# Side-chain swaps in a nanobody against a bacterial HPt domain

The nanobody covers a largely helical surface of a bacterial HPt domain-containing protein, where hydrophobic side chains lie beside polar and charged ones. Every structure and binding outcome here is a prediction, with no experimental measurement behind it.

Target: MASLSSEPRITAPALDRPIDLVHLSRVAFGDRALEREVLGLFMRQSAIQLDRLKGARTAQTFGVAAHTLKGSALGIGAQHVAIIAAEAEALAGQHDTAEAFEVLARLEARVAESHLYISQLLAGGH

Starting nanobody: QVQLQESGGGLVQPGGSLRLSCAASGFTVRYAAIGWFRQAPGKEREFVAASSSLGGITNYADSVKGRFTISTDNAKNTVYLQMNSLNSGDTAVYYCAANFLSADASPNEEAYDYWGQGTQVTVSS

Here is the predicted structure of the unmutated complex.
């Protein structure tokens, strides 16, 4: 009689997918309608926050937008976006610098990648 | 389309109570932080309370702690603000606002992208 009280931690596979589908399923409790809603919310949120980052005139505005995007990305399993959003958050005090602009360019590319992937996922359902 | 609709405002005597509702459509409140803000005439809009089901967290402005309670009914897709022991300083238009996929209950109105049109609360004798 064996009792399994904990799951092994999976840390080795680096998934190249823009969205961790196992994580997404967990957040949505395996419900496909909820998965679609969560994906749609992320597309809206990431577009809004990316625009805010690009137009930010203060460290506070930049920092809030980066933090929000990081949190949303982590919440749905958008790991590539979350990593770059965390870099942007760390640069809030330097938001009007070449370093910040370079990070934003990388962030925009990862957001676009995630949007394309999400669009493909959503097109597969009725 | 995303919409937030506040209701439940009105005229109440000091010491009285009201419950405001924020009914959401176009998204599930479970996956958003919902904040309440208020604006009195001639004053800037100020934070009242916020909650996030994702984060399991609530946050209250000091001026309302112990008197106001925020709660969520996911089945009705509605967030409530129960306001007790009202006084004249609580007279304002109350707005609900949403921040998608947030685990924070941020007091910063810049964190909220979608806003309702507001409901008037008036506390007078």
């Amino acid at each position: 009689m064996a009792s399994l009280s904990s799951e092994p931690r999976i840390t080795a596979p680096a998934l190249d997918r823009p969205i961790d589908l196992v994580h997404l399923s967990r957040v949505a409790f395996g419900d496909r309608a909820l998965e679609r809603e969560v994906l749609g919310l992320f597309m809206r949120q990431s577009a809004i926050q990316l625009d805010r980052l690009k137009g930010a005139r203060t460290a506070q505005t930049f920092g809030v937008a980066a933090h929000t995007l990081k949190g949303s990305a982590l919440g749905i399993g958008a790991q590539h976006v979350a990593i770059i959003a965390a870099e942007a958050e760390a640069l809030a005090g330097q938001h009007d610098t070449a370093e910040a602009f370079e990070v934003l360019a990388r962030l925009e590319a990862r957001v676009a990648e995630s949007h394309l992937y999400i669009s493909q996922l959503l097109a597969g359902g009725h | 389309q995303v919409q937030l609709q506040e209701s439940g405002g009105g005229l109440v005597q000091p010491g009285g109570s009201l419950r405001l509702s924020c009914a959401a459509s176009g998204f599930t409140v479970r996956y958003a932080a919902i904040g309440w803000f208020r604006q009195a005439p001639g004053k800037e809009r100020e934070f009242v309370a916020a909650s996030s089901s994702l984060g399991g967290i609530t946050n209250y402005a000091d001026s309302v702690k112990g008197r106001f309670t925020i709660s969520t009914d996911n089945a009705k897709n509605t967030v409530y603000l129960q306001m007790n022991s009202l006084n004249s300083g609580d007279t304002a238009v109350y707005y609900c606002a949403a921040n998608f996929l947030s685990a924070d209950a941020s007091p910063n109105e810049e964190a909220y992208d979608y806003w309702g049109q507001g409901t008037q609360v008036t506390v007078s004798s």

Numbering runs sequentially along each chain and follows no antibody scheme. All swaps are in the nanobody, and each mutant is compared with the baseline, the best design so far.

1. F100L and A111Y both alter CDR3. F100 rests against target L41 and R44, with backbone hydrogen bonds to Q45 and S72, while A111 grazes target V64. Is predicted binding enhanced? Yes, and this mutant becomes the baseline. L100 keeps only the R44 contact, but Y111 lies against target V64 and T68, and the nanobody's Y31 reaches target L41. The tyrosine at 111 plausibly covers surface that alanine cannot, though neither swap is tested alone.

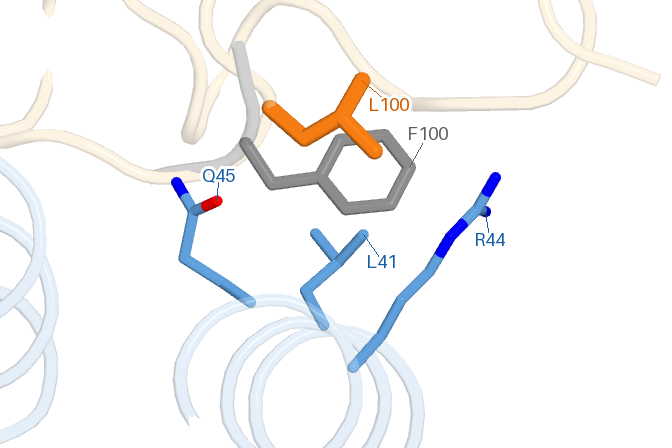
F100L beside target L41, R44 and Q45, with the old side chain gray, the new one orange and target residues blue. The close-ups each come from a single predicted structure, whose polar contacts are dashed; the text goes by what most predictions agree on, which may be fewer bonds.

2. Y31H in CDR1 comes with L101F in CDR3. Y31 touches target V27, V38 and L41 and hydrogen-bonds to the V27 backbone. L101 nestles among target L41, F42, S72 and I76, with backbone hydrogen bonds to Q45 and S72. What does the pair do to predicted binding? It weakens it greatly. No reliable bound arrangement emerges. Histidine may be too polar for its patch, or phenylalanine too bulky for the leucine's place.

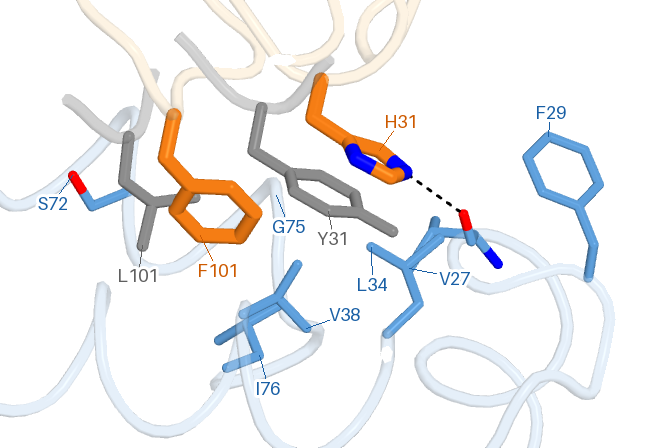
L101F and Y31H with target V27, V38, S72 and I76.

3. D104G removes a CDR3 side chain that only brushes target H67. Is this a predicted gain or loss? Seemingly a large loss. Glycine makes no lasting contact, and the nanobody's L100 leaves target R44. So faint an original contact hardly explains the drop; aspartate may also help shape the loop.

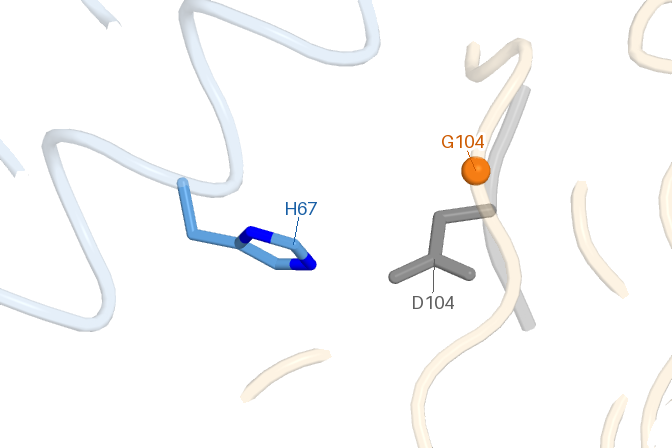
D104G beside target H67.

4. Y31D and L101F replace the tyrosine on target V27, V38 and L41 and the leucine among target L41, F42, S72 and I76. Would this mutant be expected to bind better or worse than the baseline? Far worse, with no dependable placement on the target. A carboxylate probably suits the hydrophobic patch poorly, but L101F, shared with mutant 2, could account for both results.

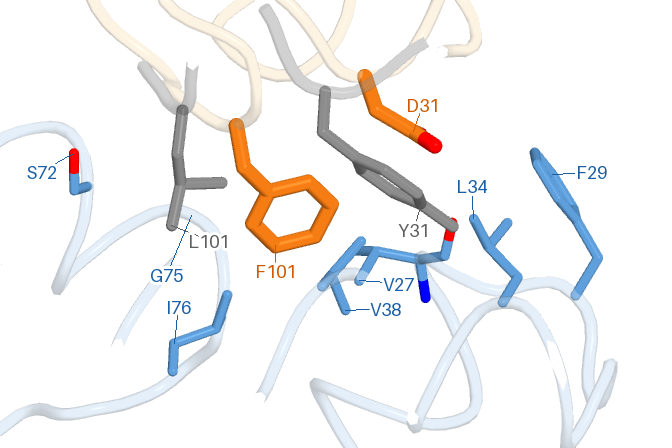
L101F and Y31D with target V27, V38, S72 and I76.

5. L101Y and N108Y put tyrosines into CDR3, replacing the leucine beside target L41 and F42 and an asparagine that skims target Q60 and V64. Is modelled binding enhanced? No, it is sharply diminished, and the complex becomes uncertain. Crowding by a ring at 101 would fit the earlier mutants, although N108Y may contribute.

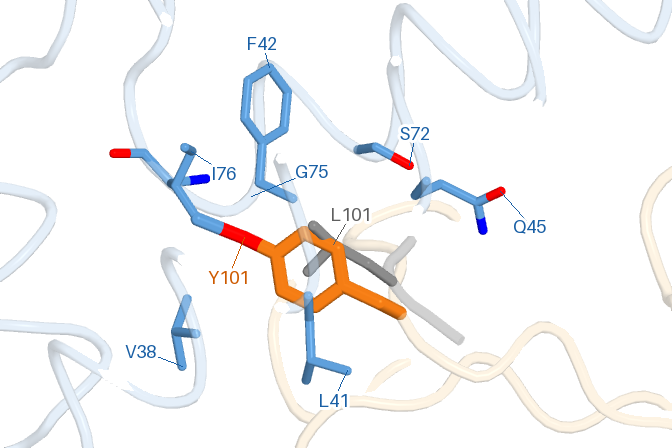
L101Y with target L41, F42, Q45, S72 and I76.

6. R30M changes a CDR1 arginine in light contact with target F29 and L34. What does it do to predicted binding? It weakens it. Methionine settles against target F29, but the nanobody's E110 loses a hydrogen bond to target T61. The new hydrophobic contact apparently does not make up for losing arginine.

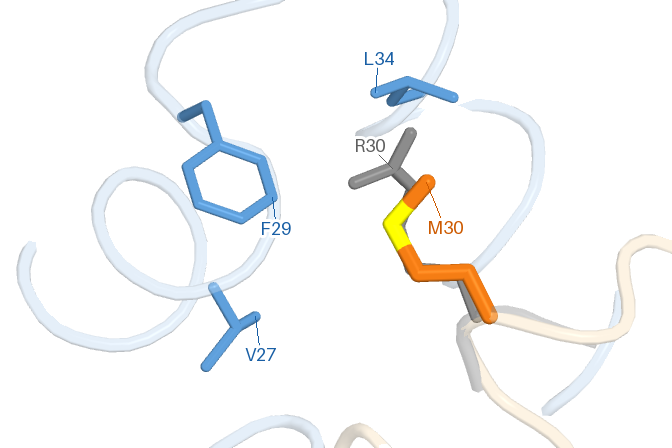
R30M near target V27, F29 and L34.

7. S102R replaces a CDR3 serine that has no persistent target contact. Is it a predicted gain or loss? Seemingly a heavy loss, leaving the nanobody without a convincing position. This stretch of loop runs close to target G71 and S72, where a long, charged side chain probably lacks room.

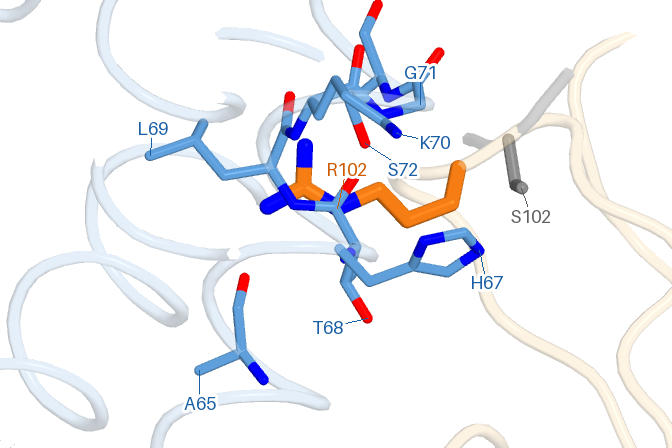
S102R laid onto the earlier design's pose, near target H67, T68, G71 and S72.

8. L101R and A103G change the CDR3 leucine among target L41, F42, S72 and I76 and an alanine with no steady partner. Should the mutant bind better or worse than the baseline? Far worse, by prediction, and its docking is unresolved. Burying a charge in a hydrophobic site is a likely cost, though glycine may also loosen the loop.

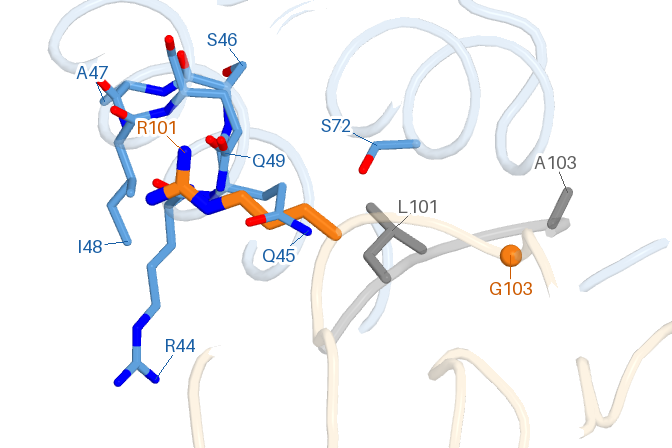
L101R and A103G laid onto the earlier design's pose, near target R44, Q45, I48 and S72.

9. Y31F removes the hydroxyl from the CDR1 ring that touches target V27, V38 and L41 and hydrogen-bonds to the V27 backbone. Is predicted binding enhanced? Yes, greatly, and this is the new baseline. The ring now meets target L34, E37 and V38. Elsewhere, nanobody A103 and E110 gain contacts with target L74 and Q60, while N99 and L100 lose theirs with target Q45 and R44. The hydrogen bond appears dispensable, and the gain may come from the interface resettling in this particular background.

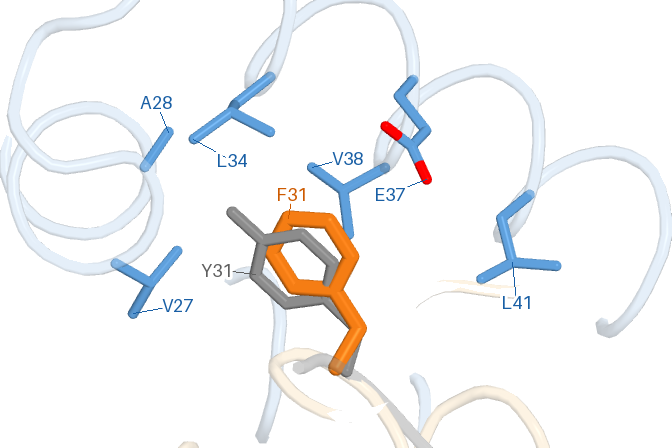
Y31F with target V27, L34, E37, V38 and L41.

10. A33S adds a hydroxyl to a CDR1 residue with no regular target contact. What happens to computed binding? It weakens severely. Serine finds no partner either, and nanobody T28 loses its hydrogen bond to target E37. That alone explains little; the hydroxyl may disturb the packing that supports the loops.

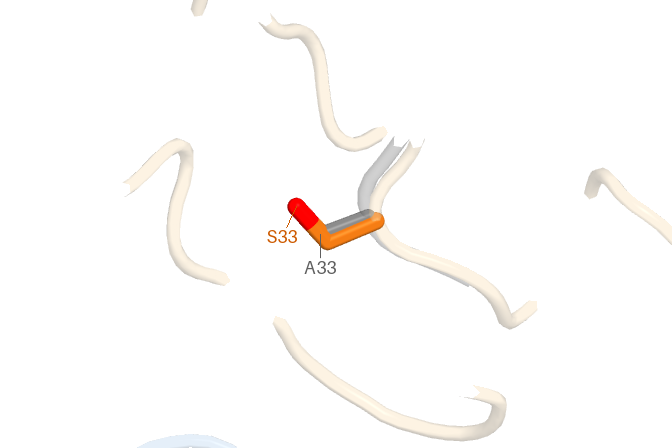
A33S, with no target residue close enough to draw.

11. E109P alters a CDR3 glutamate that has no consistent hold on the target. Is it a predicted gain or loss? Seemingly a loss. Proline adds no contact, and nanobody F31 slips off target E37. Proline's restricted backbone may strain the loop just ahead of the nanobody's E110 and Y111.

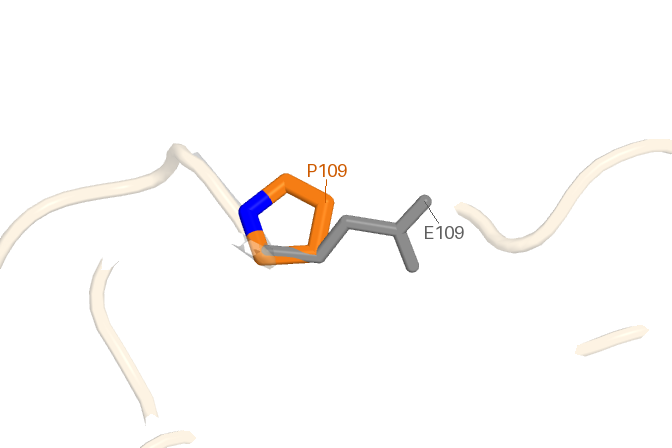
E109P, with no target residue near enough to show.

12. I57T changes a CDR2 residue that sits clear of the target. Would this mutant be expected to bind better or worse? Neither; about the same, so the baseline stays. Threonine also makes no contact. Nanobody T28 loses its hydrogen bond to target E37 and A103 leaves target L74, suggesting that neither interaction is essential.

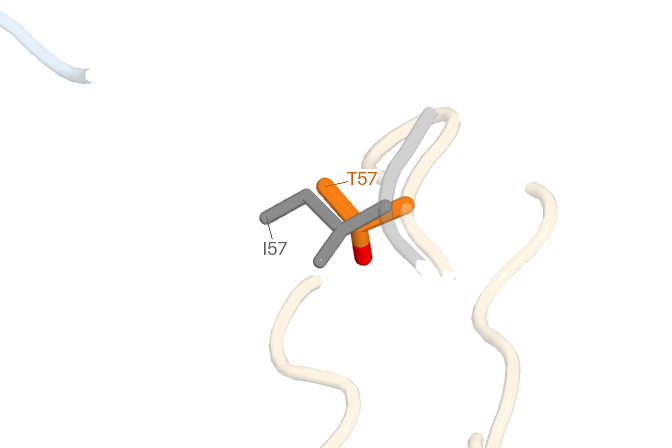
I57T, with no target residue close enough to draw.

13. I57T, away from the target, now accompanies S102G, whose serine grazes target G71 and S72 in this baseline. Is predicted binding enhanced? Yes, and both swaps are carried forward. G102 lightly touches target Q45. In CDR1, F31 trades target E37 for V27 and L41, and the G26 backbone hydrogen-bonds to target R44. Since I57T alone is neutral, glycine is the likelier cause, perhaps easing the tight fit suggested by S102R.

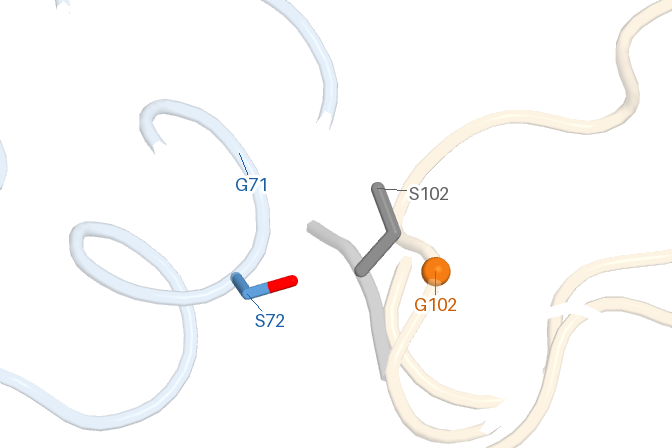
S102G beside target G71 and S72.

14. S53G trims a CDR2 serine with no lasting target contact. What does it do to modelled binding? It strengthens it, giving a new baseline. Glycine makes no contact either, and nanobody L101 loses its backbone hydrogen bond to target Q45. The contacts leave the gain unexplained, though CDR2 may adopt a more comfortable shape.

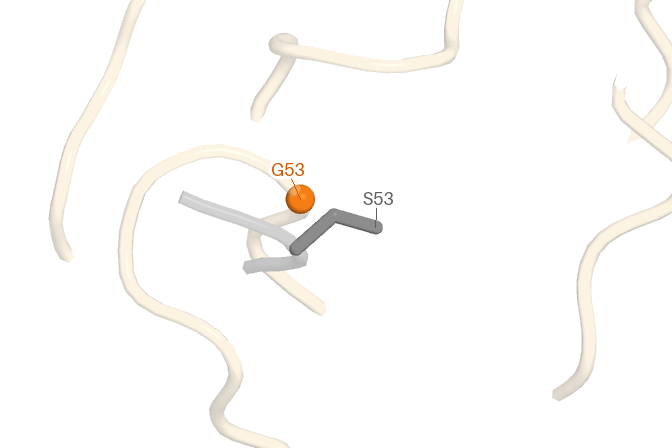
S53G, with no target residue near enough to show.

15. F31L replaces the CDR1 ring that now spans target V27, L34, V38 and L41. Is it a predicted gain or loss? Seemingly a large loss. Leucine reaches only V27 and V38. Hydrophobicity alone appears insufficient, and the patch probably needs the breadth of a ring.

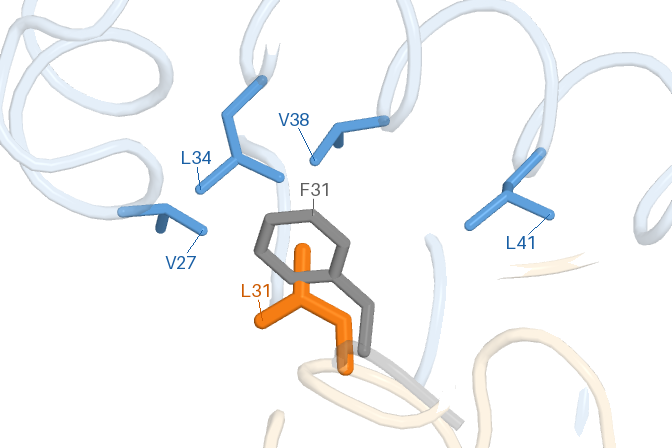
F31L with target V27, L34, V38 and L41.

16. F31Y restores the hydroxyl to the ring lying across target V27, L34, V38 and L41. Would this mutant be expected to bind better or worse than the baseline? About the same, and F31 stays. Tyrosine gives up L34 but regains the hydrogen bond to the V27 backbone, apparently an even trade. Phenylalanine's advantage in mutant 9 therefore seems to depend on the surrounding sequence.

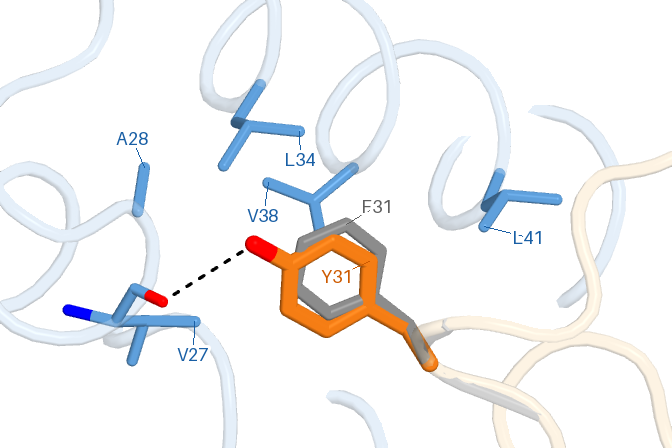
F31Y with target V27, L34, V38 and L41.

17. R30Q and Y111K replace the CDR1 arginine against target L34 and the CDR3 tyrosine against target V64 and T68. Is predicted binding enhanced? No, it is greatly diminished, and no trustworthy complex forms in the model. Lysine probably covers that surface less well than a ring, but R30M also cost something, so either swap could be responsible.

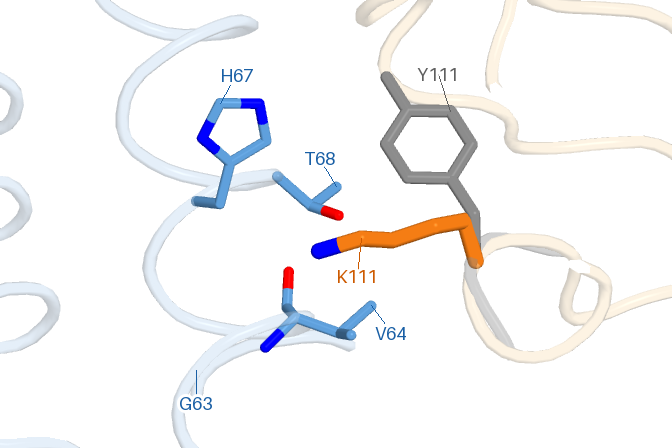
Y111K laid onto the earlier design's pose, near target V64, H67 and T68.

The best design overall is mutant 14, carrying Y31F, S53G, I57T, F100L, S102G and A111Y. It is predicted to bind far better than the starting nanobody, with a confidently modelled interface.

Final nanobody: QVQLQESGGGLVQPGGSLRLSCAASGFTVRFAAIGWFRQAPGKEREFVAASSGLGGTTNYADSVKGRFTISTDNAKNTVYLQMNSLNSGDTAVYYCAANLLGADASPNEEYYDYWGQGTQVTVSS

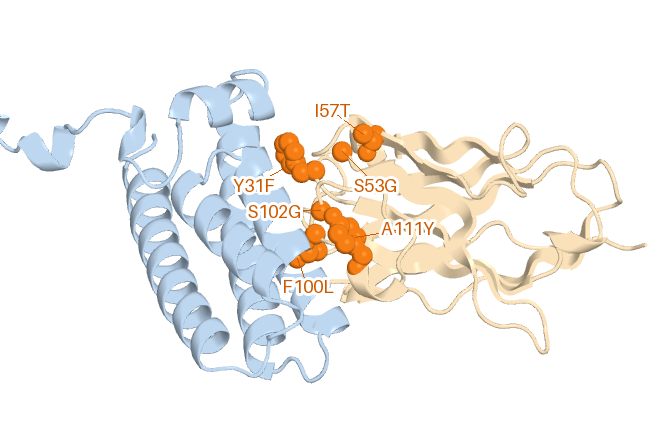
The whole final complex, with the target pale blue, the nanobody pale orange and the side chains that differ from the start as orange spheres.

The predictions favor a binder that covers this target's hydrophobic patches with well-fitted side chains. Nanobody position 31 wants phenylalanine or tyrosine over target V27, V38 and L41. Position 101 appears to want leucine against target L41, F42, Q45 and S72, although every replacement came with a second swap. The best design also has tyrosine at 111 on target V64 and T68, and leucine at 100 against target R44.

Polar contacts complete the modelled interface. Nanobody N99 hydrogen-bonds to target Q45 and D104 to target H67, while E110 and D113 form salt bridges with target R52. Of these, only D104 is tested, and the predictions favor keeping it, along with arginine at 30, alanine at 33 and glycine at 53 and 102.

They argue against leucine at 31, arginine at 102, proline at 109 and, less certainly, rings or a positive charge at 101. Positions that never touch the target also need care, since swaps there move predicted binding in both directions.